The starting design is a nanobody modelled against a heavy-metal-associated domain-containing protein from Sphingomonadaceae, with its CDR1 and CDR2 loops resting on a mostly helical surface.

Target sequence: MMSRSIEGSTQSEETLSTMENGMETLDANMLLFSVKGMTCGSCAAHIERAVREVPGVVDVSVDRPTNQVRIKTSSDTGQADIFVRAIALAGYVAKRVAP

Starting nanobody: QVQLQESGGGLVQAGGSLRLSCAASGGTDSLFIMAWFRQAPGKAREFAAGIHIVLGRTDYEDSVKGRFTISRDNAKNTMYLQMNSLKPEDTAVYYCAASDNPTPHISYDPVGYNYWGKGTQVTVSS

A model of the two together, with the target as the first chain:
Amino acid sequence: MMSRSIEGSTQSEETLSTMENGMETLDANMLLFSVKGMTCGSCAAHIERAVREVPGVVDVSVDRPTNQVRIKTSSDTGQADIFVRAIALAGYVAKRVAP
Amino acid sequence: QVQLQESGGGLVQAGGSLRLSCAASGGTDSLFIMAWFRQAPGKAREFAAGIHIVLGRTDYEDSVKGRFTISRDNAKNTMYLQMNSLKPEDTAVYYCAASDNPTPHISYDPVGYNYWGKGTQVTVSS
Repeated sequence: MMSRSIEGSTQSEETLSTMENGMETLDANMLLFSVKGMTCGSCAAHIERAVREVPGVVDVSVDRPTNQVRIKTSSDTGQADIFVRAIALAGYVAKRVAP
Repeated sequence: QVQLQESGGGLVQAGGSLRLSCAASGGTDSLFIMAWFRQAPGKAREFAAGIHIVLGRTDYEDSVKGRFTISRDNAKNTMYLQMNSLKPEDTAVYYCAASDNPTPHISYDPVGYNYWGKGTQVTVSS
């Protein structure tokens, strides 16, 4: 009986290589963008707010030193260009970094 | 170039229902808002309903609230207008419109929209 594989199931956790042990793992529901113009102290907050308003966003992390925005979604990664548009609503230009 | 094509119009008795579709093609990754406007004979083109593609928000003119429902299928780049409890006053040409202006607000003004369909006639008989 393979309870742990079932318990880590899709939603609550699981399946995945995504672990709490401090290592970051990108998967199909994780998107990474490079953002131009993040020169102010409030830029990260503006971008994060705009991205969080997009339906299906689970988590947003903005890394100012690298000018990168990492977005985790609840499902479908086929809408990556939606986030370029969301960041444009905040006034910034973004480009997807990783597939 | 963004192109919009409406369908689903027709003749219906008062109290009936119709579902309009607007298929968008070309450059659709630049769009922020899609909306339905309508124009009765001899009247100005007026906002009926809108949806923000990025934010998922919807908005409606007061006269259609509770009767009309706007939705969108992102995979098909198609917007829909479900029209229930139709009244003779709903008789108009219905236009699909889209905007590439990066704003969170759904405009009620036709000048806020860059792209327009050819329109589809809806006629509600009493």

All structures and binding changes here come from a computational model's assessment of predicted interfaces, not from measurement. Residues are numbered sequentially along each chain, without an antibody numbering scheme.

In the binder's CDR1, D29 and L31 make backbone hydrogen bonds to target R85, although D29 also lies near the similarly charged target D81. Binder F32 rests against target R85 and L89. In CDR2, V54 fits against target R85, A86 and L89, while L55 lies against target E53 and L89, and R57 forms a salt bridge with that same glutamate. This design is the first reference, the running best against which each candidate is compared.

What happens when the binder takes D29F in CDR1 and I53L in CDR2?

The pair is predicted to be strongly deleterious. Phenylalanine removes a negative charge near target D81 but adds a bulky ring where the backbone bonds to target R85, while leucine reshapes a side chain that only grazes target I82 and R85. The candidate cannot be placed reliably, and neither substitution can be blamed alone.

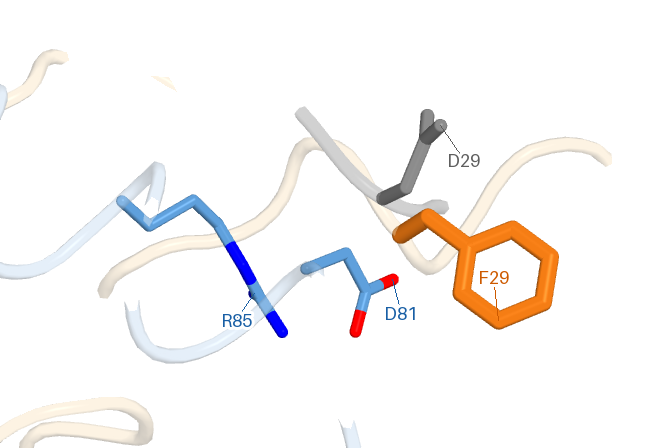
D29F is shown near target D81 and R85, with the old side chain gray, the new one orange and target residues blue. The close-ups each come from a single predicted structure, whose polar contacts are dashed; the text counts only contacts that most of the models share.

What does I53F do on its own?

It is predicted to weaken binding. Like isoleucine, phenylalanine only brushes target I82 and R85, so the larger side chain gains no packing. The contacts do not explain the loss.

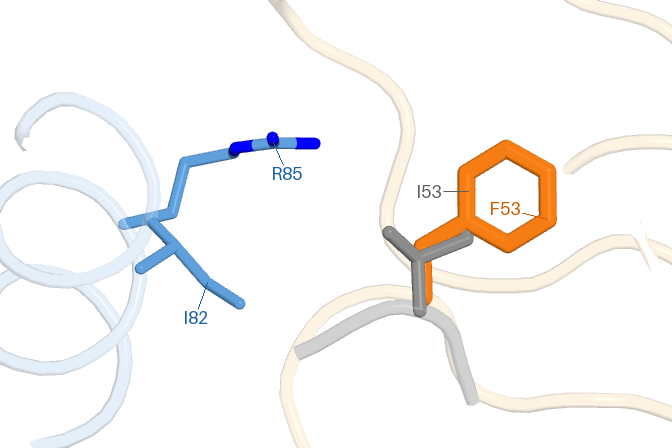
I53F is shown with target I82 and R85.

How does the binder fare with F32V and L55I?

The combination is computed to be highly unfavorable. In the reference, both residues lie against target L89, with F32 also meeting target R85 and L55 target E53. No dependable pose emerges for the candidate. Both replacements are hydrophobic, which suggests that size or shape also matters at one or both positions.

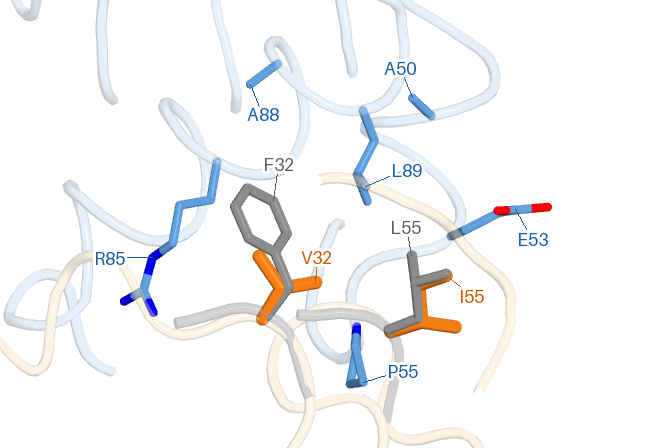
F32V and L55I are laid onto the earlier pose, near target E53, R85 and L89.

What about D29Y together with H52R in CDR2?

This candidate is predicted to weaken binding greatly. Tyrosine puts a ring beside target D81 and R85, and arginine brings a long, charged side chain to a position that skims the hydrophobic target L89. Either might be hard to accommodate, but the modelled arrangement is too uncertain to tell.

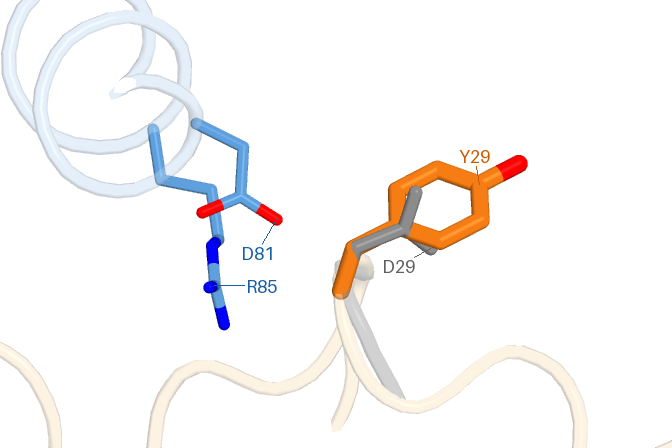
D29Y is overlaid on the earlier pose beside target D81 and R85.

What follows from P104R in CDR3?

The substitution is predicted to be beneficial. Proline makes only glancing contact with target L89, whereas arginine reaches target E53 and forms a salt bridge. It also approaches the positive target R49, but the attraction appears to outweigh that repulsion. This candidate becomes the reference.

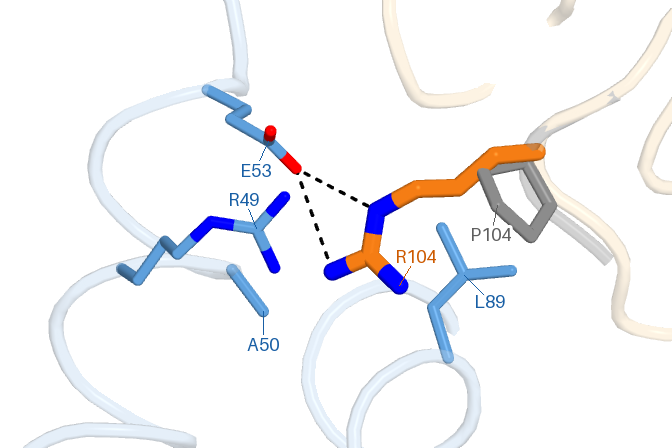
P104R is shown with target R49, A50, E53 and L89.

How does the interface respond to V54L in the binder's CDR2?

The substitution is predicted to be strongly deleterious. Valine nestles against target R85, A86 and L89, and with leucine the model finds no convincing placement. Leucine is only one carbon larger but branches farther from the backbone, so this patch of helix may require valine's compact shape.

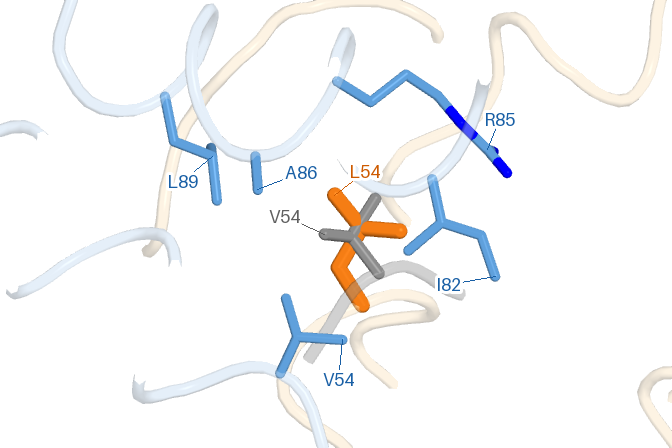
Binder V54L is shown with target I82, R85, A86 and L89.

What if the binder instead takes V54G, L55M and R104S?

The trio is computed to be very unfavorable. Glycine removes the side chain facing target R85, A86 and L89, methionine alters the one facing target E53 and L89, and serine cannot form R104's salt bridge to E53. Any of these could contribute, and the new contacts remain uncertain.

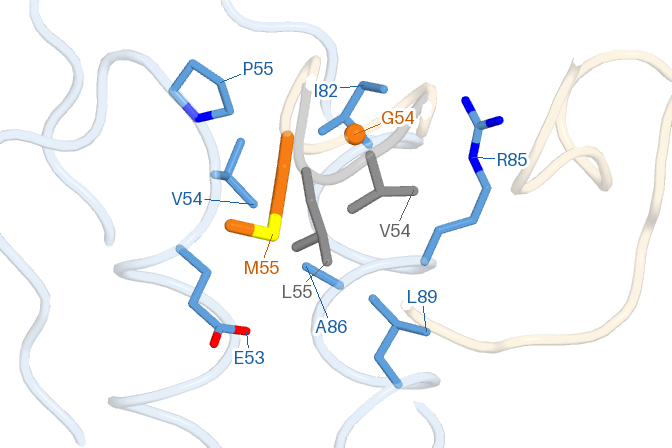
Binder V54G and L55M are laid onto the earlier pose, near target E53, R85, A86 and L89.

What comes of P102I, S107D and N114H, all in CDR3?

Together they are predicted to strengthen binding. Where proline scarcely reaches target L89, isoleucine settles against target A88 and L89, and binder R104 now leans on L89 too. Positions 107 and 114 have no lasting target contact before or after. Added hydrophobic packing is a plausible cause, although this candidate does not isolate it. All three substitutions join R104 in the reference.

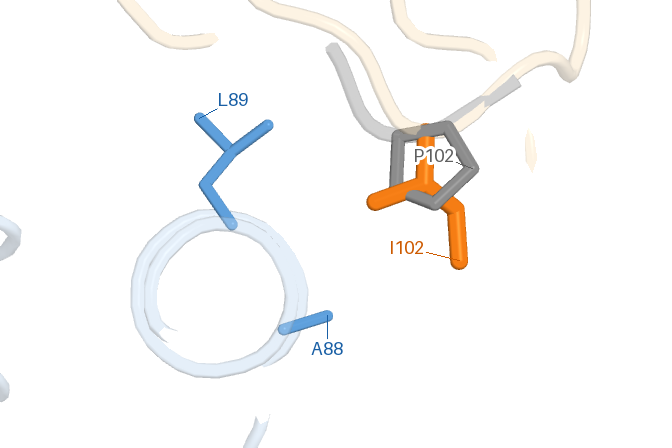
P102I is shown with target A88 and L89.

What is the effect of I102P combined with R104K?

The pair is predicted to be deleterious. The restored proline loses isoleucine's packing against target A88 and L89. Lysine keeps the salt bridge to target E53 but lacks arginine's contact with L89, suggesting that these positions contribute more than charge.

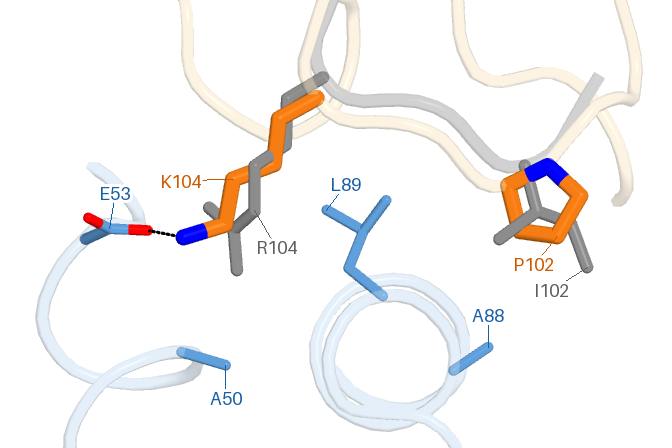
I102P and R104K are shown with target E53, A88 and L89.

How do L55Y and I102A compare with the reference?

They are predicted to weaken binding sharply. Tyrosine retains contact with target E53 and L89 and adds the target's V54, but alanine loses target A88 and hardly reaches L89. Binder R57 also loses its salt bridge to E53, and binder R104 its packing against L89. These losses seem to outweigh the added contact.

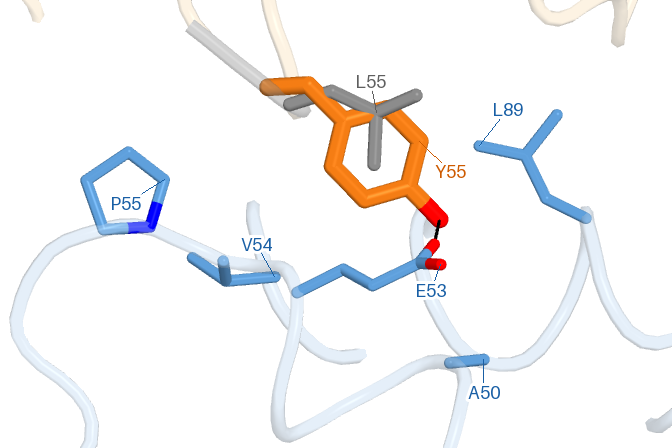
L55Y is shown with target E53, V54, P55 and L89.

What do Y108R and G112K in CDR3 do?

They are computed to be favorable. Neither position holds a consistent contact with the target before or after, so direct contacts do not explain the gain. The added positive charge might act at a distance, or the loop's conformational preferences might change. Both substitutions are carried into the reference.

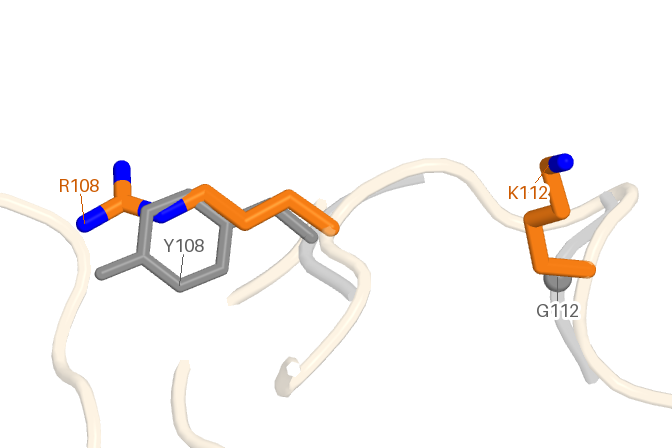
Y108R and G112K are shown, with no target residue close enough to draw.

What happens with D29A, L55M and I102S, one in each CDR?

The set is predicted to be strongly deleterious. Alanine removes the like-charge pairing with target D81 while keeping contact with it and the backbone bond to target R85. However, methionine retains target E53 but loses L89, and serine only grazes target A88 and L89. Poorer coverage of that hydrophobic patch probably outweighs any electrostatic relief.

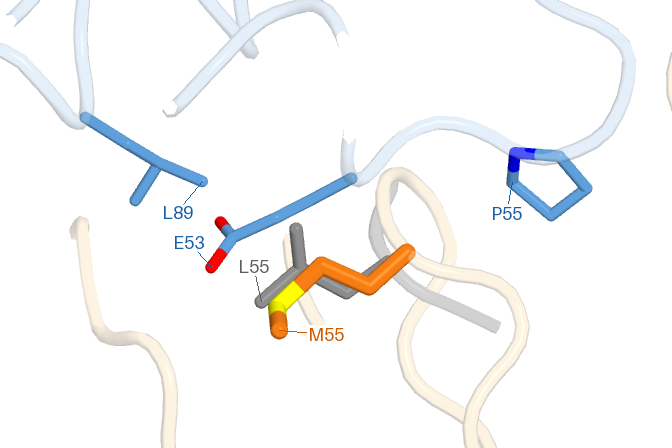
L55M is shown with target E53, P55 and L89.

Where does L31V in CDR1 leave the design?

The substitution is predicted to be neutral. The hydrogen bond to target R85 survives, as suits a bond made through the backbone. Binder R104 gains a hydrogen bond to the backbone of target L89, and binder D29's charge no longer sits close to target D81, yet no clear advantage results. The reference keeps L31.

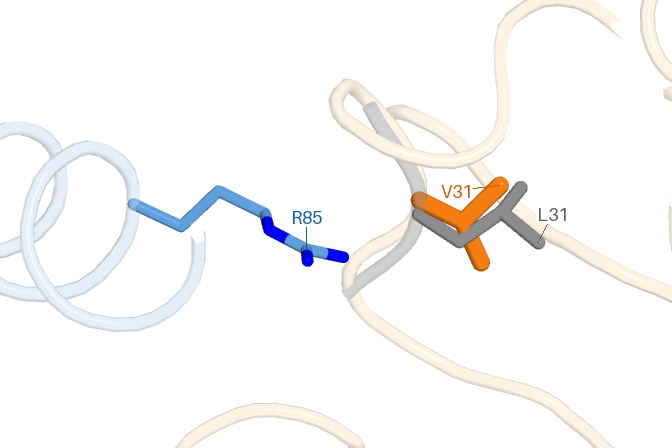
L31V is shown with target R85.

What about the neighboring CDR2 substitutions G56R and R57Y?

They are computed to be highly unfavorable. The new arginine rests against target P55, which glycine only skims, but tyrosine loses the salt bridge to target E53 and finds no stable partner. An arginine one position earlier apparently cannot stand in for R57.

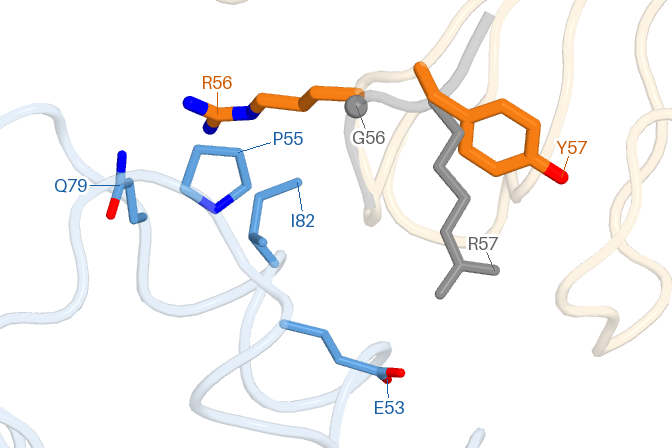
G56R and R57Y are shown with target E53, P55, Q79 and I82.

How does I53W in CDR2 fare?

It is predicted to weaken binding. Even tryptophan makes only marginal contact with target I82 and R85. As with phenylalanine, extra bulk adds no packing, and the contacts leave the penalty unexplained.

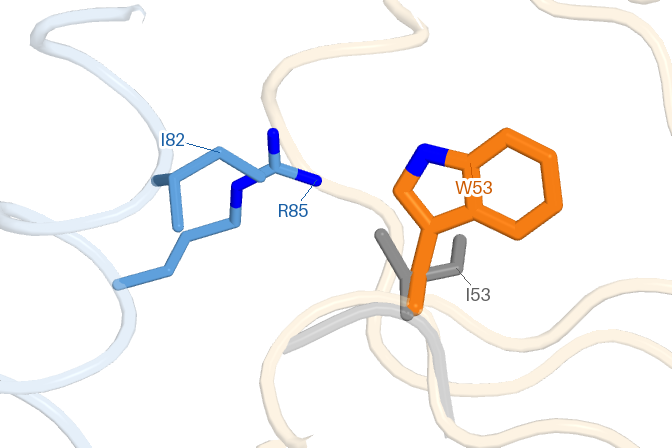
I53W is shown with target I82 and R85.

What results from F32E with I102T?

The pair is predicted to be severely deleterious. In the reference, F32 covers target R85 and L89, and I102 covers target A88 and L89. Glutamate could in principle pair with R85, but the candidate has no trustworthy pose. More polar side chains probably suit the surface around L89 poorly.

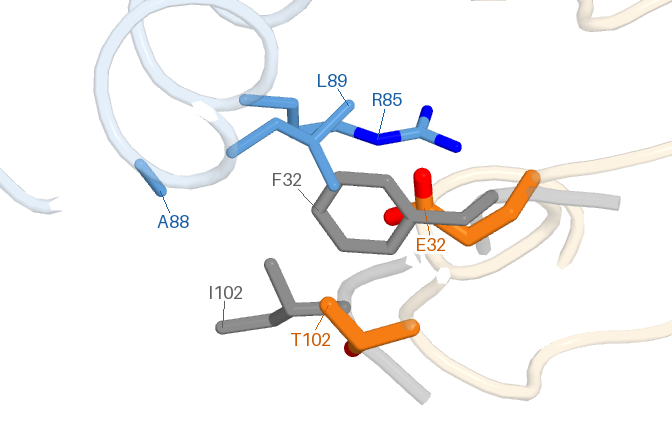
F32E and I102T are shown with target R85, A88 and L89.

And what of two tyrosines, F32Y and R104Y?

This candidate is computed to be unfavorable. Y32 preserves the ring's contacts and adds a hydrogen bond to the backbone of target R85, while binder V54 gains contact with target I82. Y104 still lies against target L89 but cannot form the salt bridge to target E53, which is the likeliest cost.

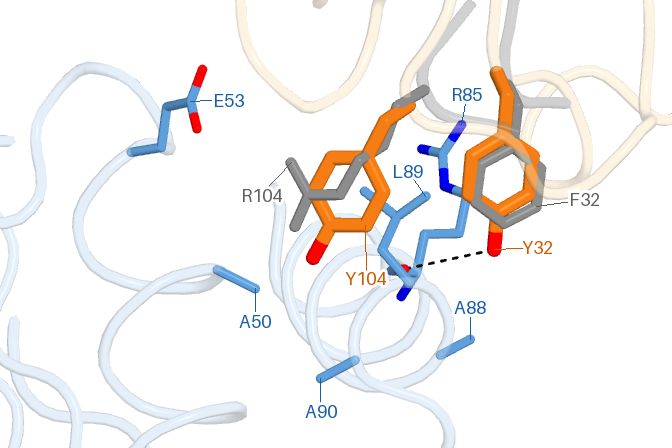
F32Y and R104Y are shown with target E53, R85, A88 and L89.

What happens when T28W in CDR1 accompanies R104F?

The combination is predicted to weaken binding. Tryptophan keeps threonine's backbone bond to target R85, and binder V54 again picks up target I82. Phenylalanine maintains packing against target L89 but gives up the salt bridge to target E53. This again points to the value of a positive charge at 104, though neither aromatic replacement is tested alone.

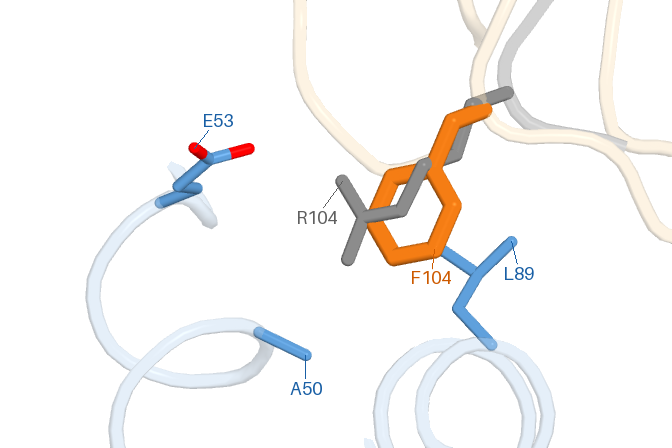
R104F is shown with target A50, E53 and L89.

How does the binder respond to L31P in CDR1 and T103S in CDR3?

The pair is predicted to be deleterious. Position 31 loses its backbone bond to target R85, as do binder T28 and D29, and D29 also loses its packing against target D81. Binder S30 gains a backbone bond to R85 instead. Serine at 103 brushes target L89 much as threonine does, so a CDR1 loop reshaped by proline's rigid ring is the more likely cause.

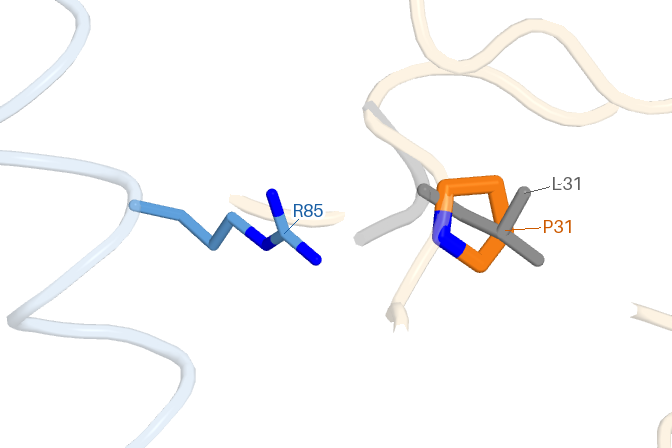
L31P is shown with target R85.

Which design comes out best overall?

It is the candidate carrying P102I, P104R, S107D, Y108R, G112K and N114H, a set predicted to strengthen binding greatly over the start.

Final nanobody: QVQLQESGGGLVQAGGSLRLSCAASGGTDSLFIMAWFRQAPGKAREFAAGIHIVLGRTDYEDSVKGRFTISRDNAKNTMYLQMNSLKPEDTAVYYCAASDNITRHIDRDPVKYHYWGKGTQVTVSS

All of its substitutions lie in CDR3. Its confidently modelled interface keeps the original CDR1 and CDR2 contacts and adds those of I102 and R104. Binder T28 also makes a backbone bond to target R85, binder D29 rests against target D81, and framework residue N74 meets target Q79.

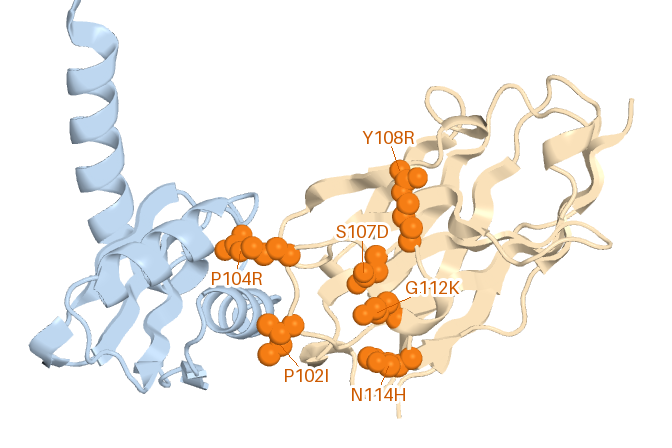
The final complex is shown with the target pale blue, the binder pale orange and side chains that differ from the start as orange spheres.

What does this target want from a binder?

The predictions favor close hydrophobic packing around target L89 and its helical neighbors R85, A86 and A88. The binder supplies this with an aromatic ring at 32, a compact valine at 54, leucine at 55 and isoleucine at 102. They also favor arginines at binder positions 57 and 104 to pair with target E53, the latter also covering L89, and a CDR1 backbone that presents positions 28, 29 and 31 to target R85. Basic residues at binder positions 108 and 112 are favored as a pair, for reasons the contacts do not reveal.

The predictions argue against leucine at binder position 54 and aromatic bulk at 53. With less certainty, because the evidence comes from combined substitutions, they also discourage rings at 29, proline at 31, small or polar replacements for F32 and I102, reshaping L55, and giving up either salt bridge to target E53.